# Substitutions in a nanobody designed against a BrnT family toxin

The target was a bacterial toxin of the BrnT family. Its site centered on strand residues, bordered by loops and a little helix.

Target sequence: MYFEWDEKKNKTNIKKHGISFEEACQIFTDPHLLLIPDPCDSEERWNAIGFVETILFVVYTERNDGTLRIISARKANKEEINGYKNNDFRRN

Starting nanobody (VHH): QLQLVESGGGLVQAGGSMRLSCAASGSSITGVMGWHRQAPGKQRELVAAIALGRTYYDDSVKGRFTISRDNTKNTVYLQMNSLKVEDTAVYYCARGYGVYGEYDYWGQGTQVTVSS

Predicted complex (target, then binder):
């Protein structure tokens, strides 16, 4: 599994959220990972909820060759944590 | 709206092989996709799942069944080898958010019958 990102966005994400994309991509080995489609019907973006040292919310796209492009990463909020712990997430 | 259609089921002798296909329309299959089965008088059970190229298998089929995904055809496959009579069931393709969570989109199912 290969990852890519914009390094300027990675530096901005570290400054804003304290999370690097290098750290964020580790959630993709989590067997309890949740993969949630973007509700805006773009189909380019997906939301992953997974654990590395804490539960993270990671926005990504998948390239045609299977490479994952990381767009942003932050700590999961309360609802996302609850969804992760229950192996399920429902958007309201 | 996502629709899932299974195909490839039928009658096969024990020890044989069969490949199931799940064609998706209306939406992408790039999330968590799973194959479930339900034998007569039993609860539906997860057989295999795929998430971003990672695969998961129930212990009863591990080493015999292989799940795969072709994003260009929007199709998920289940290759079933070394089939046993106990594998006889209706097989369903489904999409969910997590491998071990609830699945919210289901196909109509395809019958697999393994004869001795």
């Amino acid at each position: 599994m290969y990852f890519e990102w914009d390094e300027k966005k990675n530096k901005t994400n570290i400054k804003k959220h304290g999370i690097s994309f290098e750290e964020a991509c580790q959630i993709f080995t989590d067997p309890h990972l949740l993969l949630i489609p973007d509700p805006c019907d773009s189909e380019e973006r997906w939301n992953a909820i997974g654990f590395v040292e804490t539960i993270l919310f990671v926005v990504y796209t998948e390239r045609n060759d299977g490479t994952l492009r990381i767009i942003s990463a932050r700590k999961a909020n309360k609802e996302e944590i609850n969804g992760y712990k229950n192996n399920d997430f429902r958007r309201n | 709206q996502l629709q899932l259609v299974e195909s490839g089921g039928g009658l096969v002798q024990a020890g044989g092989s069969m490949r199931l296909s799940c064609a998706a329309s209306g939406s992408s299959i790039t999330g968590v996709m799973g194959w479930h089965r339900q034998a007569p008088g039993k609860q539906r059970e997860l057989v295999a799942a795929i998430a971003l190229g990672r695969t998961y298998y129930d212990d009863s089929v591990k080493g015999r069944f292989t799940i795969s995904r072709d994003n260009t055809k929007n199709t998920v496959y289940l290759q079933m080898n070394s089939l046993k009579v106990e594998d006889t069931a209706v097989y369903y393709c489904a999409r969910g958010y997590g491998v071990y969570g609830e699945y919210d989109y289901w196909g109509q199912g395809t019958q697999v019958t393994v004869s001795s």

Structures and outcomes alike came from computer prediction, with nothing measured in a laboratory. Numbering is sequential along each chain and follows no antibody scheme.

At the start, the binder's CDR1 loop lay against target Leu35 and Trp46, CDR2 covered a patch around Phe28 and Tyr60, and CDR3 paired with the backbone of Leu35. Each step altered the best design so far and was ranked against it.

## Step 1: Arg54 to Ile

Changing Arg54 to Ile in CDR2 was strongly favored by the calculation. Arginine had rested against target Thr29, whereas isoleucine also reached Asp30 and Pro31, although binder Tyr56 lost touch with Pro31. A compact hydrophobic side chain probably fitted this surface better than a long, charged one. Ile54 was carried forward.

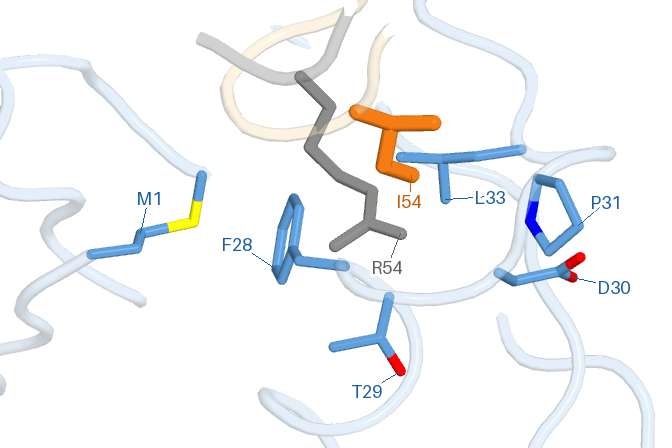
Arg54 to Ile near target Thr29, Asp30 and Pro31, with the old side chain gray, the new one orange and target residues blue. The close-ups each come from a single predicted structure, whose polar contacts are dashed; the text follows the consensus of the predictions, so the two can differ.

## Step 2: Thr30 to Arg

Thr30 to Arg in CDR1 was predicted to strengthen binding. Arginine kept threonine's contacts with target Trp46 and Glu62 and added hydrogen bonds to Asn64 and the Glu62 backbone. Binder Thr72 also met Asn64. Arginine's reach and hydrogen-donating tip likely explained the gain, and it was kept.

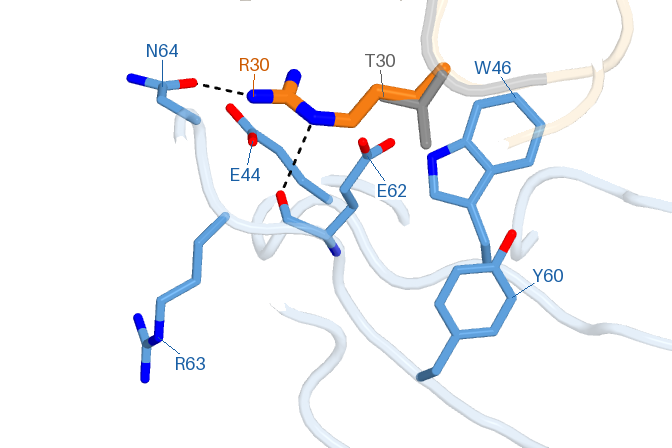
Thr30 to Arg beside target Trp46, Glu62 and Asn64.

## Step 3: Arg95 to Val

The calculation strongly disfavored Arg95 to Val in CDR3. Arginine had only grazed target Pro37 and Trp46, yet the variant could not be placed reliably on the target. The contacts did not explain this, though arginine may have supported the loop's shape. Arg95 stayed.

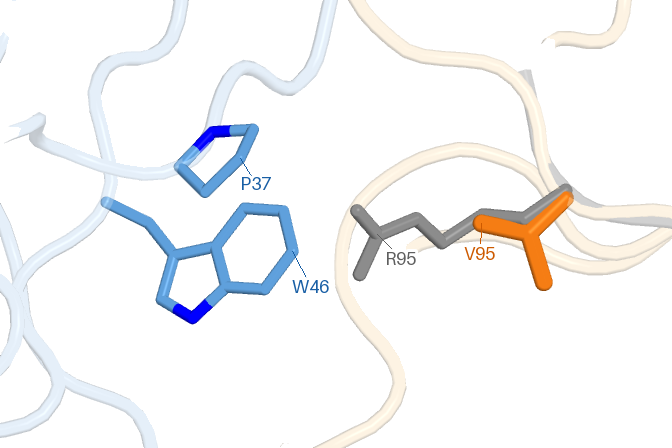
Arg95 to Val, laid onto the earlier design's pose, near target Pro37 and Trp46.

## Step 4: Arg30 to Ile and Tyr97 to Phe

Together, Arg30 to Ile and Tyr97 to Phe were predicted to weaken binding and were dropped. Ile30 still touched target Trp46 but lost Glu62 and Asn64. In CDR3, Phe97 preserved tyrosine's contacts and added target Arg91, while the nearby binder backbone gained hydrogen bonds to Asn87. Losing arginine's polar contacts plausibly outweighed these additions, but neither substitution was tested alone.

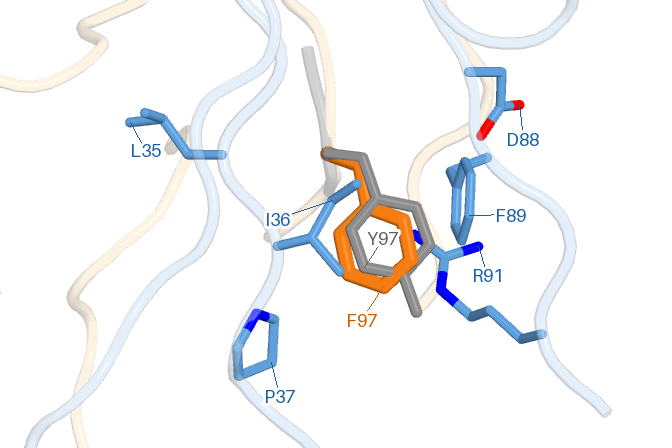
Tyr97 to Phe among target Leu35, Ile36, Phe89 and Arg91.

## Step 5: Gly98 to Ser

Gly98 to Ser in CDR3 left predicted binding about the same. Glycine had made only marginal contact with target Leu33, Leu34 and Asn87. Serine hydrogen-bonded to the Asn87 backbone, and binder Ser28 to target Glu44, while binder Tyr97 lost target Pro37. The small side chain apparently fitted without net benefit and was not kept.

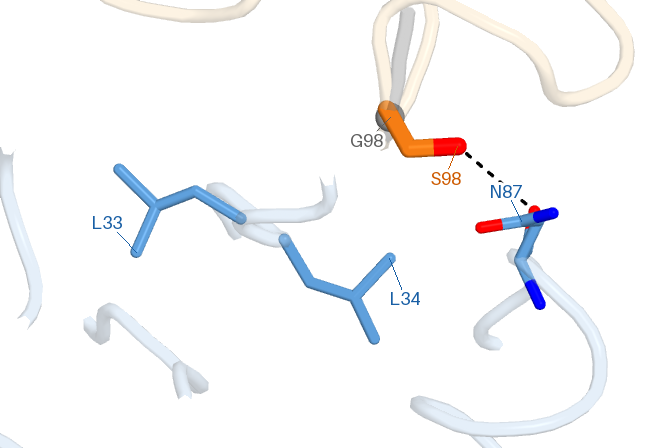
Gly98 to Ser near target Leu33, Leu34 and Asn87.

## Step 6: Leu52 to Ile and Tyr100 to Gly

The calculation was indifferent to Leu52 to Ile combined with Tyr100 to Gly. In CDR2, isoleucine retained leucine's contacts with target Phe28, Leu35, Tyr60 and Leu68, losing Glu62. In CDR3, glycine gave up tyrosine's packing against target His32 and Asn87, suggesting that the ring contributed little. Neither substitution was retained.

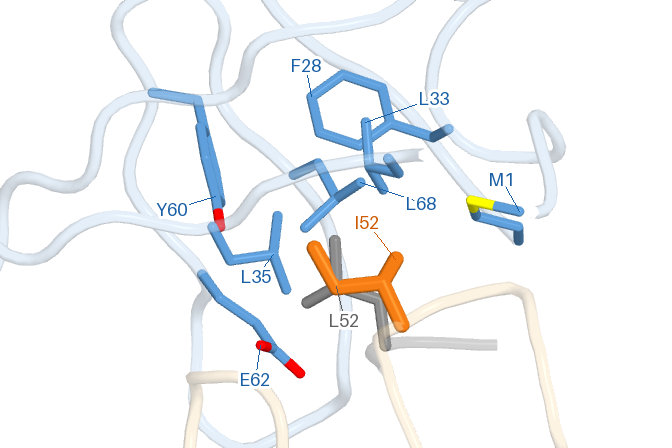
Leu52 to Ile among target Phe28, Leu35, Tyr60 and Leu68.

## Step 7: Gly31 to Lys

Gly31 to Lys in CDR1 was predicted to weaken binding greatly. Glycine had lightly brushed target Leu35 and Trp46, and with lysine no dependable complex emerged. There was probably no room for a long, charged side chain beside these hydrophobic residues. Gly31 remained.

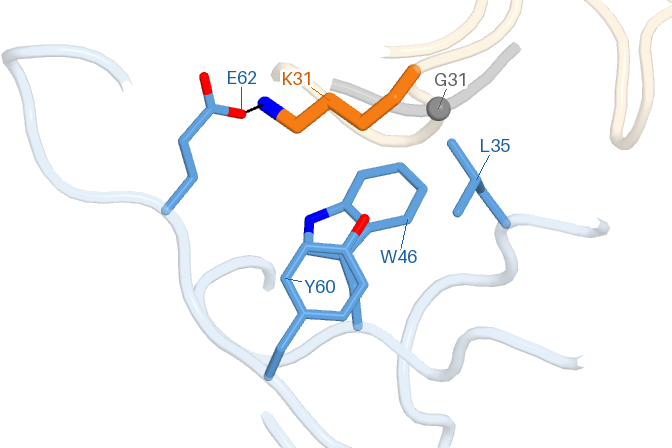
Gly31 to Lys near target Leu35 and Trp46.

## Step 8: Ile54 to Arg and Tyr100 to Asn

Pairing Ile54 to Arg with Tyr100 to Asn was disfavored by the calculation, and both were discarded. Arginine touched target Thr29 and hydrogen-bonded to its backbone but lost Asp30 and Pro31. Asn100 lost target His32 and scarcely reached Asn87, while binder Glu102 gained a salt bridge to target Arg90. Step 1 pointed to the loss of Ile54 as the likelier cause.

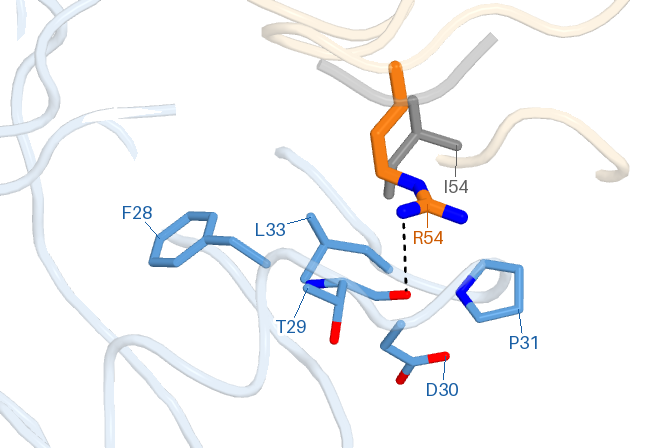
Ile54 to Arg beside target Thr29, Asp30 and Pro31.

## Step 9: Ala51 to Ile and Tyr97 to Pro

Predicted binding hardly moved with Ala51 to Ile and Tyr97 to Pro, and neither was adopted. In CDR2, Ile51 settled against target Leu33 and Leu35, where alanine had only skimmed Leu35. Pro97 lost the ring's contacts with target Ile36, Pro37 and Phe89 but kept the backbone hydrogen bond to Leu35, presumably through its carbonyl, since proline lacks an amide hydrogen. Contacts also shifted at binder Ser28, Arg30 and Ile54, so gains and losses may have canceled.

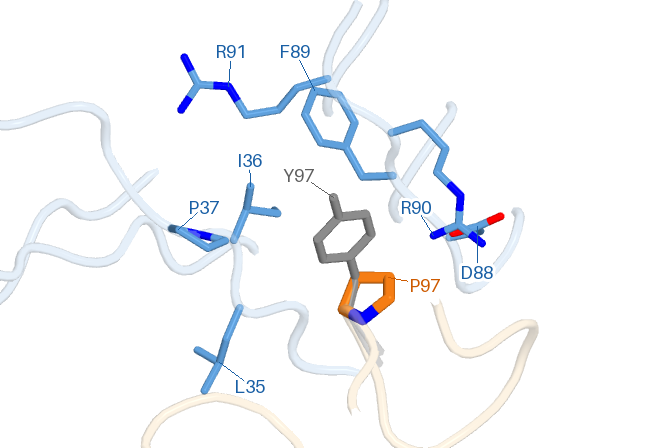
Tyr97 to Pro near target Leu35, Ile36, Pro37 and Phe89.

## Step 10: Ser28 to Tyr and Gly98 to Trp

Ser28 to Tyr with Gly98 to Trp was heavily disfavored by the calculation and set aside. Ser28 in CDR1 had just reached target Trp46, and Gly98 had lain near Leu33, Leu34 and Asn87. The variant had no reliable binding arrangement. Either bulky ring could have crowded the interface or distorted its loop.

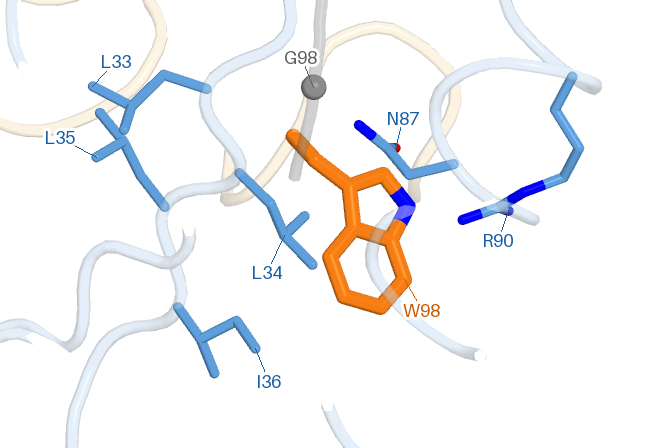
Gly98 to Trp beside target Leu33, Leu34 and Asn87.

## Step 11: Glu102 to His

Glu102 to His in CDR3 made no appreciable difference to predicted binding. Glutamate had sat near the similarly charged target Asp88, whereas histidine made only faint contact with Asn87 and Asp88. Any repulsion was perhaps weak, or offset by the attraction to target Arg90 seen in some variants. Glu102 stayed.

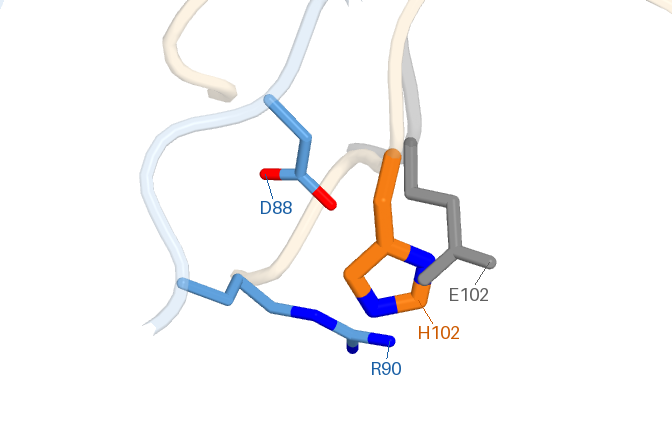
Glu102 to His near target Asp88 and Arg90.

## Step 12: Leu52 to Phe

Replacing Leu52 with Phe was predicted to weaken binding. The ring kept contact with target Phe28, Leu35, Tyr60 and Leu68 and reached Leu33, but lost Glu62. A larger, wholly nonpolar side chain may have fitted this pocket and its polar edge poorly. It was not carried forward.

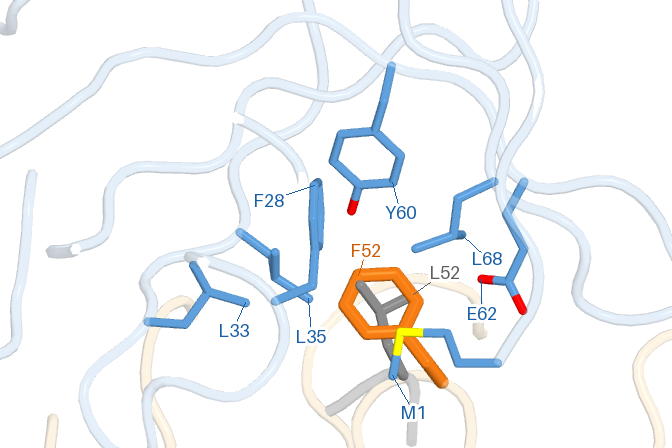
Leu52 to Phe among target Phe28, Leu33, Tyr60 and Glu62.

## Step 13: Gly31 to Met and Gly98 to His

A large weakening of binding was predicted for Gly31 to Met with Gly98 to His, and both glycines stayed. Gly31 had lain near target Leu35 and Trp46, and Gly98 near Leu33, Leu34 and Asn87, but the variant could not be positioned with confidence. Crowding at position 31 would agree with step 7, although histidine may also have contributed.

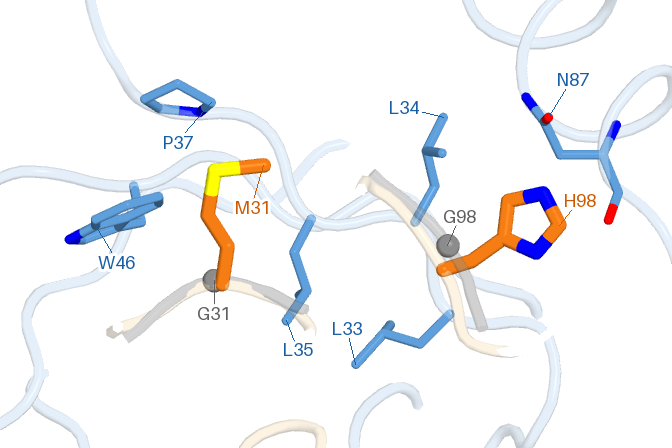
Gly31 to Met and Gly98 to His near target Leu33, Leu35, Trp46 and Asn87.

## Step 14: Leu52 to His and Gly53 to Gln

The calculation favored Leu52 to His together with Gly53 to Gln, and both CDR2 substitutions were kept. Histidine preserved leucine's contacts and added hydrogen bonds to target Tyr60 and Glu62. Glutamine lay against target Met1, which glycine had hardly reached. Elsewhere, binder Ser28 hydrogen-bonded to target Glu44, and binder Asn71 to the target Arg63 backbone. Unlike phenylalanine, histidine probably satisfied the pocket's polar edge, but its effect could not be separated from glutamine's.

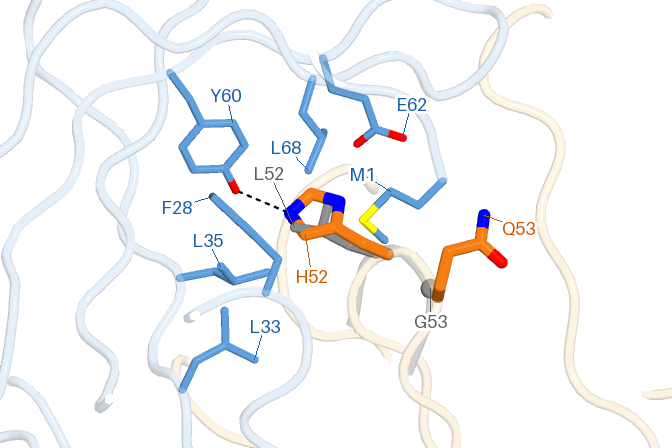
Leu52 to His and Gly53 to Gln near target Met1, Phe28, Tyr60 and Glu62.

## Step 15: Tyr100 to Thr

Tyr100 to Thr was essentially neutral in the calculation and was not kept. Contact with target His32 gave way to a hydrogen bond with Asn87, while binder Arg95 gained packing against target Trp46 and binder Ile54 lost target Phe28. As in step 6, the tyrosine ring appeared dispensable.

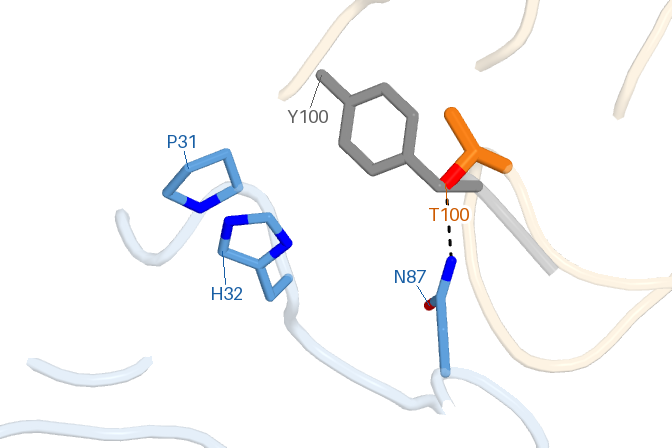
Tyr100 to Thr near target Pro31, His32 and Asn87.

## Step 16: Ser28 to Tyr and Arg95 to Trp

Combining Ser28 to Tyr with Arg95 to Trp was predicted to weaken binding sharply, and neither was retained. Serine had hydrogen-bonded to target Glu44, and arginine had lain at the fringe of Pro37 and Trp46. No trustworthy complex was obtained with the aromatic replacements. Both positions had been altered in other strongly disfavored variants, so either could have been responsible.

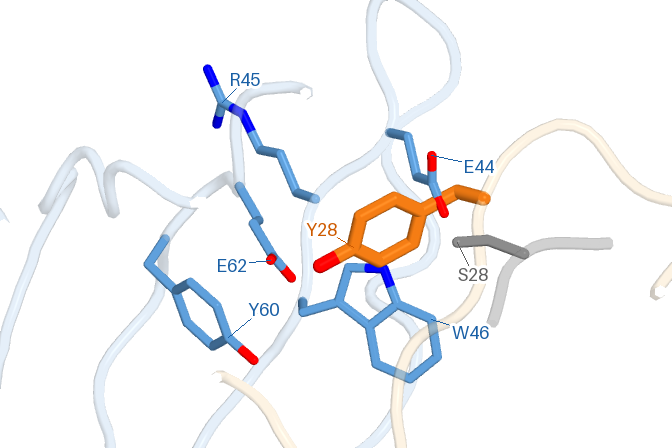
Ser28 to Tyr, laid onto the earlier design's pose, near target Glu44 and Trp46.

## The resulting design

The best design overall came from step 14 and carried Thr30 to Arg, Leu52 to His, Gly53 to Gln and Arg54 to Ile. The calculation strongly favored it over the start, and its interface was predicted with confidence.

Final sequence: QLQLVESGGGLVQAGGSMRLSCAASGSSIRGVMGWHRQAPGKQRELVAAIAHQITYYDDSVKGRFTISRDNTKNTVYLQMNSLKVEDTAVYYCARGYGVYGEYDYWGQGTQVTVSS

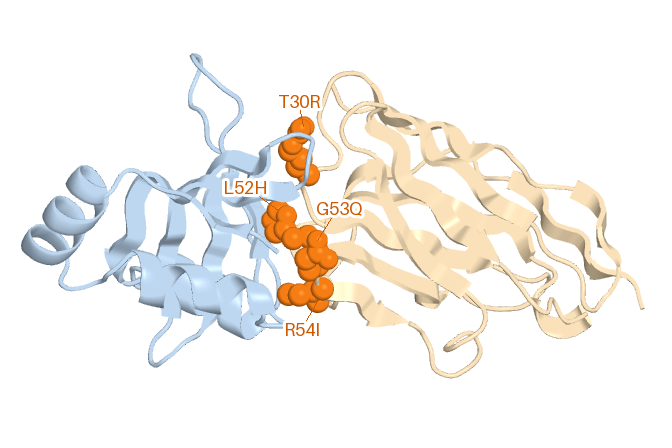
The whole final complex, with the target pale blue, the binder pale orange and side chains that differ from the start as orange spheres.

## What this target wants from a binder

The predictions favored close packing combined with well-placed polar groups in CDR1 and CDR2. Binder position 54 did best with hydrophobic isoleucine against target Thr29 through Pro31. Position 30 suited a long hydrogen-bond donor, with arginine lying against target Trp46, bonding to Glu62 and Asn64 and, in the final design, forming a salt bridge with Glu44. His52 and Gln53 were favored as a pair, placing a polar ring by target Tyr60 and Glu62 and a side chain against Met1.

In CDR3, the backbone pairing of position 97 with target Leu35 persisted with tyrosine, phenylalanine or proline, and positions 100 and 102 tolerated change without benefit.

The predictions argued against arginine at binder position 54, phenylalanine at 52, and replacing Gly31 or Arg95. They also favored keeping positions 28 and 98 small, although bulky residues there were tried only in paired substitutions. Light contact with the target did not mean that a position was free to change.